Designing a Helical Minibinder for a Putative Transcriptional Regulator

A surface that mixes hydrocarbon with charge poses a problem for a binder, which must cover nonpolar side chains without depriving neighboring polar groups of partners. This site, on a putative transcriptional regulator from Desulfovibrionaceae, was such a surface: its mostly helical framework presented leucines, isoleucines and aromatic rings among arginines, glutamates and serines. All structures and binding outcomes described here came from computer prediction, not from measurement.

The target sequence, possibly one domain of the protein, was: MTDEQLYKIGEVARLLDVNSSVLRYWETEFPRLTPVRTEGGQRLYTPAHLVLLKEIKRLLYDEKRTIQGARQALEAQFPAQPGSTELTSPPGLHQTDPHRDLLLEITAELRAIRRLLEDE

The 69-residue starting binder was: SFEKELIRKMLKSIRKSLLDAVDLLEEIAEYIMENGVSSFFIMKFFDAYENLKKEVRKYLKEVKEFENQ

The predicted pose of the binder on its target:
Amino acid sequence: MTDEQLYKIGEVARLLDVNSSVLRYWETEFPRLTPVRTEGGQRLYTPAHLVLLKEIKRLLYDEKRTIQGARQALEAQFPAQPGSTELTSPPGLHQTDPHRDLLLEITAELRAIRRLLEDE
Amino acid sequence: SFEKELIRKMLKSIRKSLLDAVDLLEEIAEYIMENGVSSFFIMKFFDAYENLKKEVRKYLKEVKEFENQ
């Protein structure tokens, strides 16, 4: 087991020049991006995550692929390790709207910003 | 002074633009939640939201500096 440097979401955003809200959205669409969580619930990314994130950025922004197209390209370029005893996606697990909670959070933030500006 | 009045007018114009942007982004977020959209559209929305937050922080800093003259 190697000791790997872990990165906070803000550090990843700076390193990749990608907004943290977009990184959070990619988490909902790419299961292999599930971050390690601190005791306080903060997201930590491994160097392996950074490799995947750089490739996702290229596929979505430079090649303009769909999420599904990007998933397929990642599978071809970075195949899942067959020796893993953990299942990445158990059968029968479903999510009806993986980014809805993020959008609701942003809507609440926008309402707070409006109140802040109207107090001026 | 005339300079202070011009700064006040500029800050008022910026505030209005920010409020308009907040209203539009809220409308777009509701549209995304009620309609299927491309991932490209969603990523553009998140970029715009993050940019709006940066501009609001910049505006509030400018207001505080102006009030503390």
């Amino acid at each position: 087991m190697t000791d790997e440097q872990l990165y906070k979401i803000g550090e990843v955003a700076r390193l990749l020049d990608v907004n943290s809200s977009v990184l959070r959205y990619w988490e909902t669409e790419f299961p292999r991006l599930t971050p390690v969580r601190t005791e306080g619930g903060q997201r930590l990314y491994t160097p392996a995550h950074l490799v995947l994130l750089k490739e996702i950025k290229r596929l979505l922004y430079d090649e303009k692929r769909t999420i599904q197209g990007a998933r397929q390209a990642l599978e071809a370029q970075f195949p899942a390790q067959p020796g893993s005893t953990e299942l990445t996606s158990p059968p029968g697990l479903h999510q009806t709207d993986p980014h809805r909670d993020l959008l609701l959070e942003i809507t609440a933030e926008l309402r707070a910003i409006r109140r802040l500006l109207e107090d001026e | 002074s005339f300079e202070k009045e011009l700064i006040r007018k500029m800050l008022k114009s910026i505030r209005k633009s920010l409020l308009d942007a907040v209203d539009l982004l809220e409308e777009i977020a509701e549209y995304i939640m009620e309609n299927g959209v491309s991932s490209f559209f969603i990523m553009k929305f998140f970029d715009a939201y993050e940019n709006l937050k940066k501009e609001v922080r910049k505006y509030l800093k400018e207001v505080k500096e102006f009030e503390n003259q």

The binder's first helix lay along the target helix that runs from H99 to E118. Its second helix touched the same stretch and also reached target N19 to W26 and the region around target L60. Each trial was compared with the working design, the best sequence up to that point.

Trial 1, E26Y, was predicted to be neutral. On the binder's first helix, glutamate had formed salt bridges with target R111 and R114. Tyrosine instead lay against target T107, L110 and R111 and hydrogen-bonded to R111. The new packing may have offset the lost charge pairing, and the replacement was not kept.

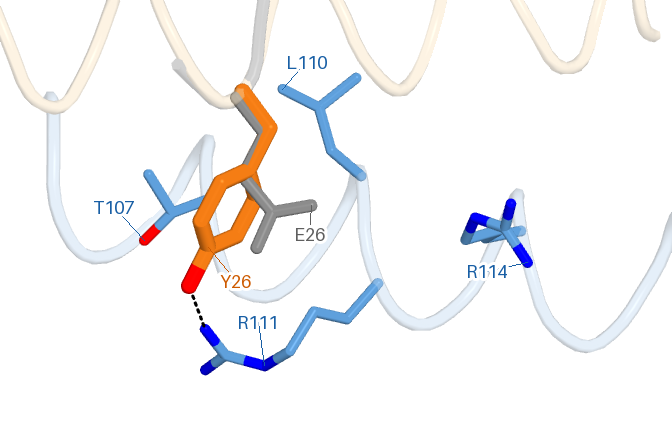
E26Y beside target T107, L110, R111 and R114, with the old side chain in gray, the new one in orange and target residues in blue. In every panel, a dashed line is a polar contact in that particular model; the text goes by what most predictions agree on, which may be fewer bonds.

Trial 2, F40M on the second helix, gave a predicted gain and entered the working design. The phenylalanine had made no consistent contact with the target, and methionine only grazed target L60, while binder S39 lost its contact with target Y25. These small changes did not explain the improvement.

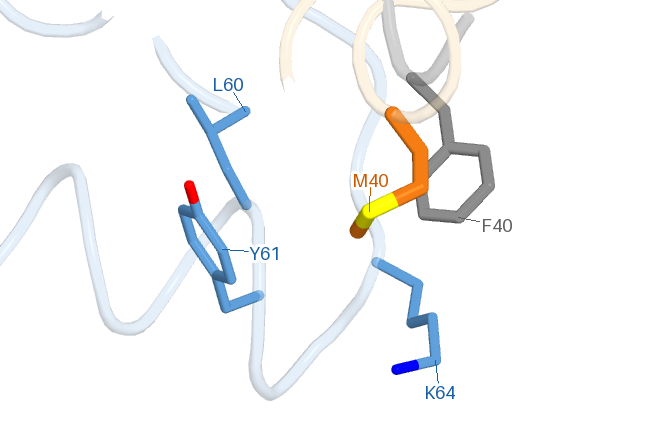
F40M with target L60, Y61 and K64.

Trial 3 combined E26A, I42T and Y49A, and was predicted to destabilize the complex strongly. Alanine at binder position 26 gave up the arginine salt bridges, and threonine at 42 kept target Y25 but lost H99. Binder Y49 had covered target I106, E109 and L110 and hydrogen-bonded to E109, whereas alanine scarcely reached I106. Shrinking these side chains probably left too much surface uncovered, although their separate costs were unknown.

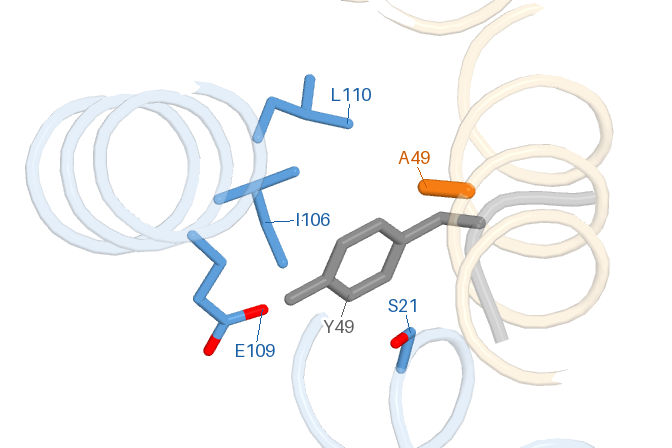
Y49A with target S21, I106, E109 and L110.

In trial 4, R15M, V22L and D23W left the predicted ranking about unchanged and were set aside. Binder M15 packed against target L117 in place of a hydrogen bond to its backbone. Binder L22 touched target I113 and R114 rather than L110 and R114, and W23 rested on R114 where aspartate had formed a salt bridge. This end of the first helix seemed able to trade polar contacts for nonpolar ones.

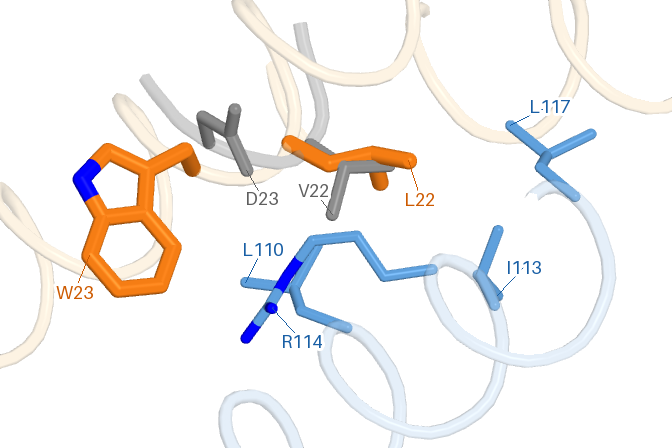
V22L and D23W with target L110, I113, R114 and L117.

Trial 5, Y49L alone, produced a large predicted loss. Leucine still met target I106 and L110 but neither packed against nor hydrogen-bonded to E109. Elsewhere, binder E26 and E30 lost salt bridges to target R111. Hydrophobicity alone was apparently insufficient at position 49, where the ring's breadth or its hydroxyl could have mattered.

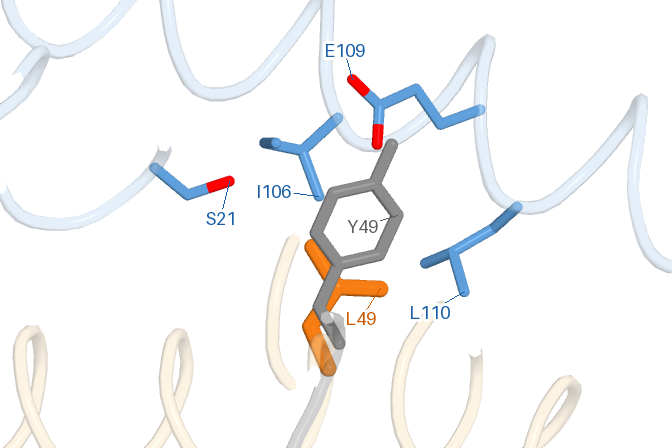
Y49L with target S21, I106, E109 and L110.

The replacements of trial 6, L19V, E50D and L52M, were predicted to be neutral together and were not adopted. Binder V19 retained target L117 but lost R114, and M52 reached target I113 where leucine had only brushed L110. Aspartate at binder position 50 preserved the contacts with target N19 and S21, including hydrogen bonding to the serine, so a shorter carboxylate appeared adequate there.

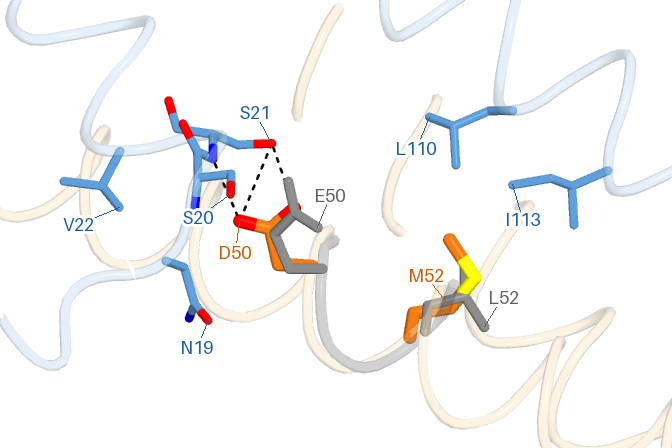
E50D and L52M with target N19, S20, S21, V22, L110 and I113.

Trial 7 introduced E26L, G36R and E67R, which were predicted to stabilize the complex and were all carried forward. Binder L26 exchanged the salt bridges for packing against target T107, L110 and R111, plausibly because even an arginine offers a hydrocarbon stem. Binder E67 had sat near the like charge of target E120, and arginine turned this into a salt bridge. Position 36, in the binder's loop, made no persistent target contact in either form. No single replacement could be credited.

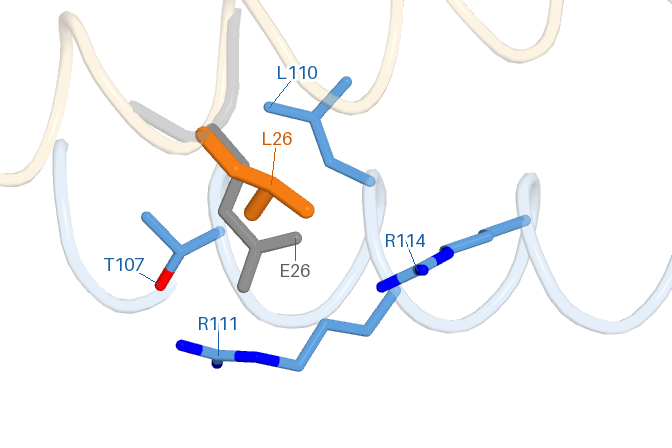
E26L with target T107, L110, R111 and R114.

With L18F, M33R and E50K, trial 8 ranked far lower. Binder F18 touched target L117 just as leucine had. Binder M33 had packed against target R100, L103 and L104, but arginine kept only L103 and added a hydrogen bond to T107. Binder K50 lost the hydrogen bonds to target S21. Either a charge on the leucine patch or the loss of the carboxylate could have been responsible.

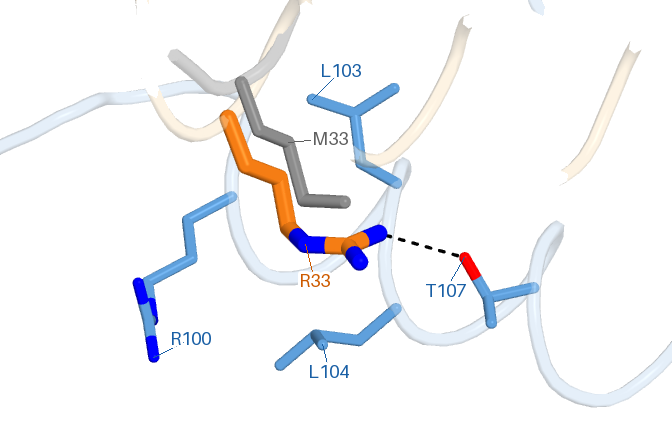
M33R with target R100, L103, L104 and T107.

Trial 9, comprising A29M, E50N and Y59I, was predicted to be strongly deleterious. Binder M29 gained packing on target L103 and I106, while I59 nearly lost the contact that tyrosine had made with target L117. Binder N50 touched target N19 but no longer bonded to S21. An amide seemed a poor substitute for the acid, though the other replacements clouded that inference.

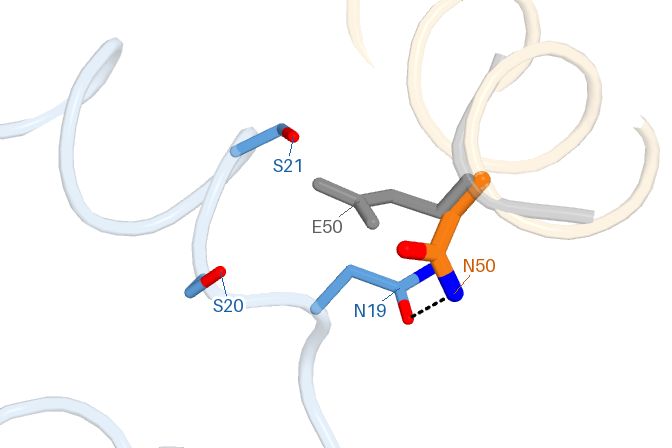
E50N with target N19, S20 and S21.

Trial 10 brought together V22A, D23E and M33L, with no appreciable predicted effect, and the working design stood. Binder A22 lost its packing on target L110 and R114. Binder E23 kept the salt bridge to R114 but approached the like charge of target E118. Leucine at binder position 33 covered target R100, L103 and L104 as methionine had, consistent with a preference for a nonpolar chain there.

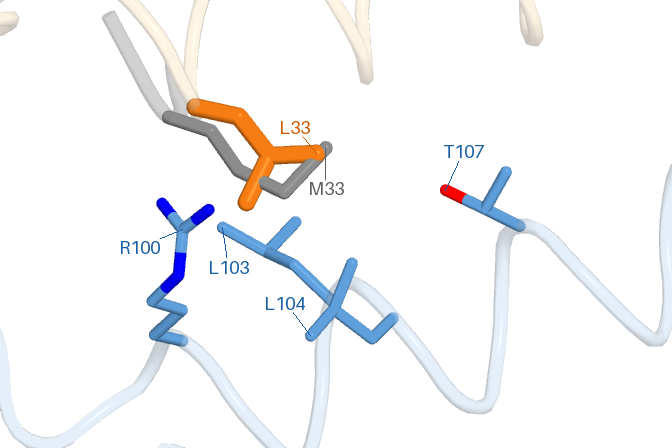
M33L with target R100, L103, L104 and T107.

Trial 11, V22A by itself, was predicted to be neutral and was not retained. Alanine made only glancing contact with target L110 and R114, against which the binder's valine had packed. That packing evidently contributed little to the prediction.

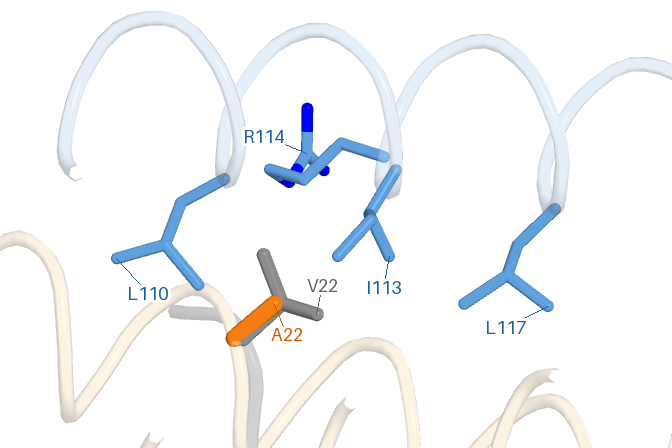
V22A with target L110, I113, R114 and L117.

Trial 12, Y59W, ranked about level with the working design, which stayed as it was. Late in the binder's second helix, the larger ring kept target L117 and extended to E120. The site had room for tryptophan, but the added contact brought no evident advantage.

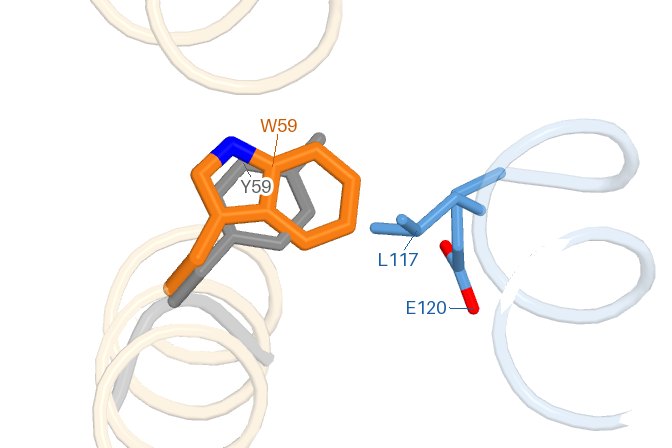
Y59W with target L117 and E120.

In trial 13, L25R, L26M and M43Q caused a large predicted loss. Binder R25 still touched target L110, now setting a charged side chain beside a leucine, and M26 lost target T107. Binder M43 had nestled among target V22, Y25, W26, L60 and Y61. Glutamine packed only against Y25 and hydrogen-bonded to W26. A polar amide in this hydrophobic pocket was a likely cause, though it was not tested alone.

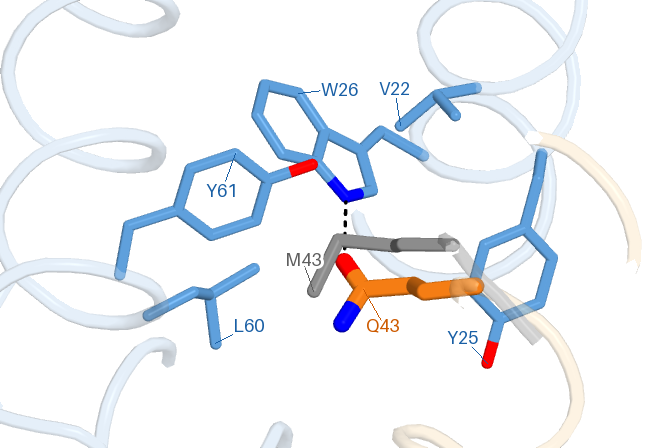
M43Q with target V22, Y25, W26, L60 and Y61.

Trial 14 made the replacements L19D, D47S and V63P, and ranked much lower. Binder D19 lost target R114 and placed a carboxylate against L117. Binder S47 kept the hydrogen bond to target N19, while P63 lost a marginal contact with target E120. Because valine at 19 had also lost R114 in a neutral trial, the new charge was more suspect than the missing contact. Proline, which cannot donate a backbone hydrogen bond, might also have disturbed the second helix.

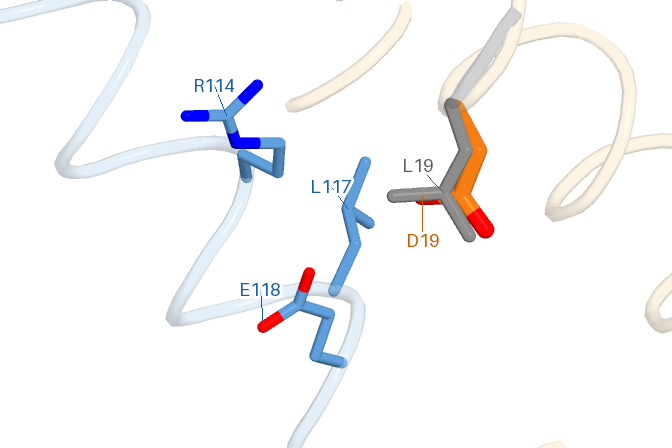
L19D with target R114, L117 and E118.

Trial 15, the single replacement E50I, was predicted to destabilize the complex markedly. Isoleucine still touched target N19 but could not hydrogen-bond to S21, and binder M43 lost contact with target L60. This isolated result supported the pattern at position 50: glutamate and aspartate engaged the serine, whereas lysine, asparagine and isoleucine did not and appeared only in much lower-ranked designs.

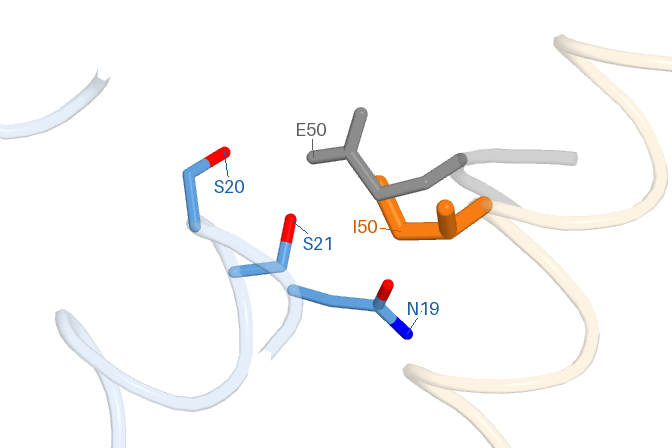
E50I with target N19, S20 and S21.

For trial 16, R15F, the prediction was essentially unchanged, and arginine was kept. It had hydrogen-bonded to the backbone of target L117 and E118, at the end of their helix, while phenylalanine packed against L117. Either interaction seemed acceptable at this edge of the site.

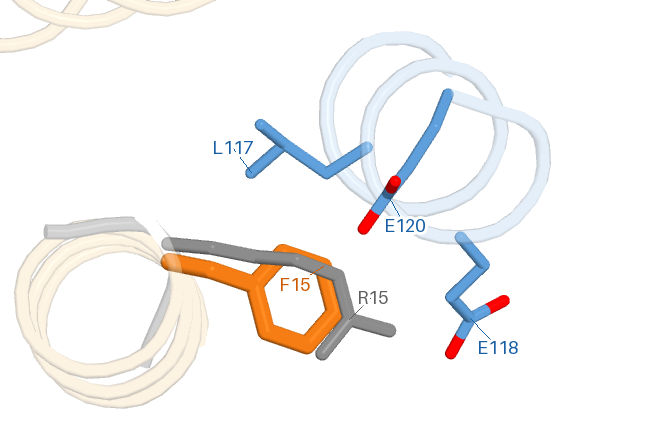
R15F with target L117, E118 and E120.

Trial 17 combined F46L, Y49F and Y59W, which were predicted to be beneficial and joined the working design. Binder L46 kept target S21 and Y25, gained V22, and relinquished L102, L103 and I106. Binder F49 packed against target I106, E109 and L110 without the hydroxyl's hydrogen bond, suggesting that leucine had fared poorly for want of the ring. Binder W59 again reached target L117 and E120. Since Y59W alone had been neutral, the gain probably involved position 46, 49 or both.

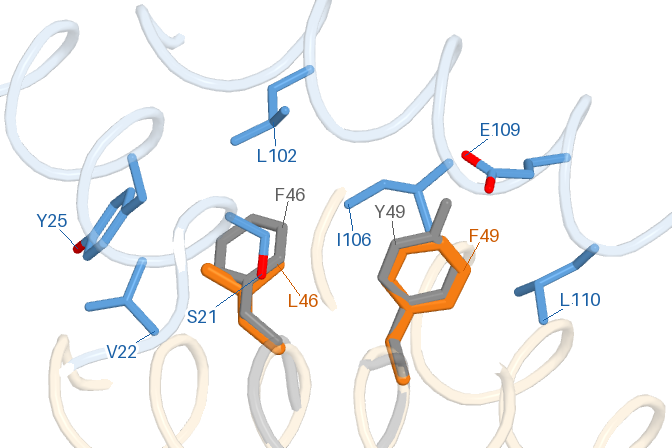
F46L and Y49F with target S21, V22, Y25, L102, I106, E109 and L110.

Trial 18, with L26F, L46Y and R67E, was predicted to be neutral and was not adopted. Binder F26 touched the same residues as leucine. Binder Y46 added packing on target H99, L102 and I106 and a hydrogen bond to H99, while E67 turned the salt bridge with target E120 back into a like-charge encounter. Gains and losses may have cancelled, or each may have been small.

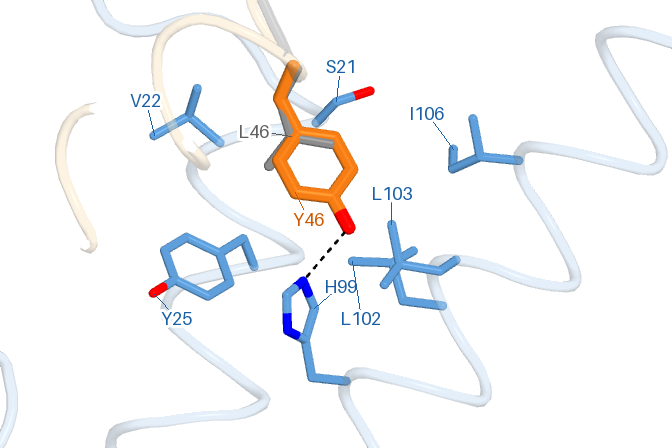
L46Y with target S21, V22, Y25, H99, L102, L103 and I106.

The best design overall was that of trial 17, carrying E26L, G36R, F40M, F46L, Y49F, Y59W and E67R. It ranked far higher than the starting binder, and its interface was predicted with confidence.

Its sequence was: SFEKELIRKMLKSIRKSLLDAVDLLLEIAEYIMENRVSSMFIMKFLDAFENLKKEVRKWLKEVKEFRNQ

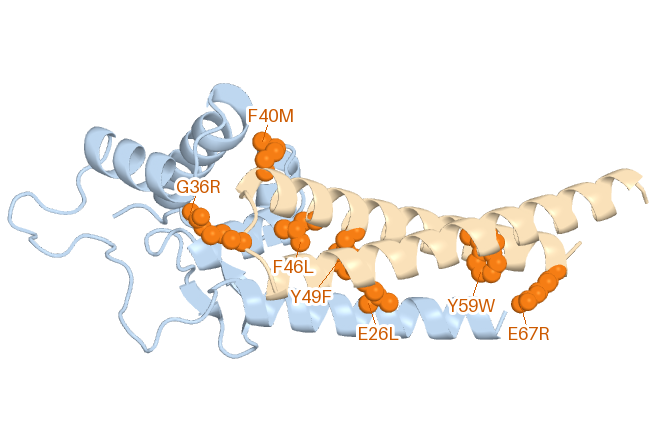
The whole final complex, with the target in pale blue, the binder in pale orange and side chains that differ from the start as orange spheres.

For this target, the predictions most clearly favored an aromatic ring at binder position 49, over target I106, E109 and L110, and a carboxylate at binder position 50, hydrogen-bonded to target S21. On evidence from combined replacements, they also favored methionine at 43 in the pocket around target Y25 and W26, and nonpolar chains at 19 against target L117 and at 33 against target L103 and L104. Leucine at 26 and 46 and arginine at 67 each arrived within a predicted gain, although other residues were tolerated there. Methionine was preferred to phenylalanine at 40 for no clear structural reason. Binder positions 15, 22 and 23 were permissive, and 59 accepted tyrosine or tryptophan. The changes to avoid were removing the ring at 49 or the acid at 50 and, less certainly, setting polar or charged groups on the hydrophobic patches or putting proline in the second helix.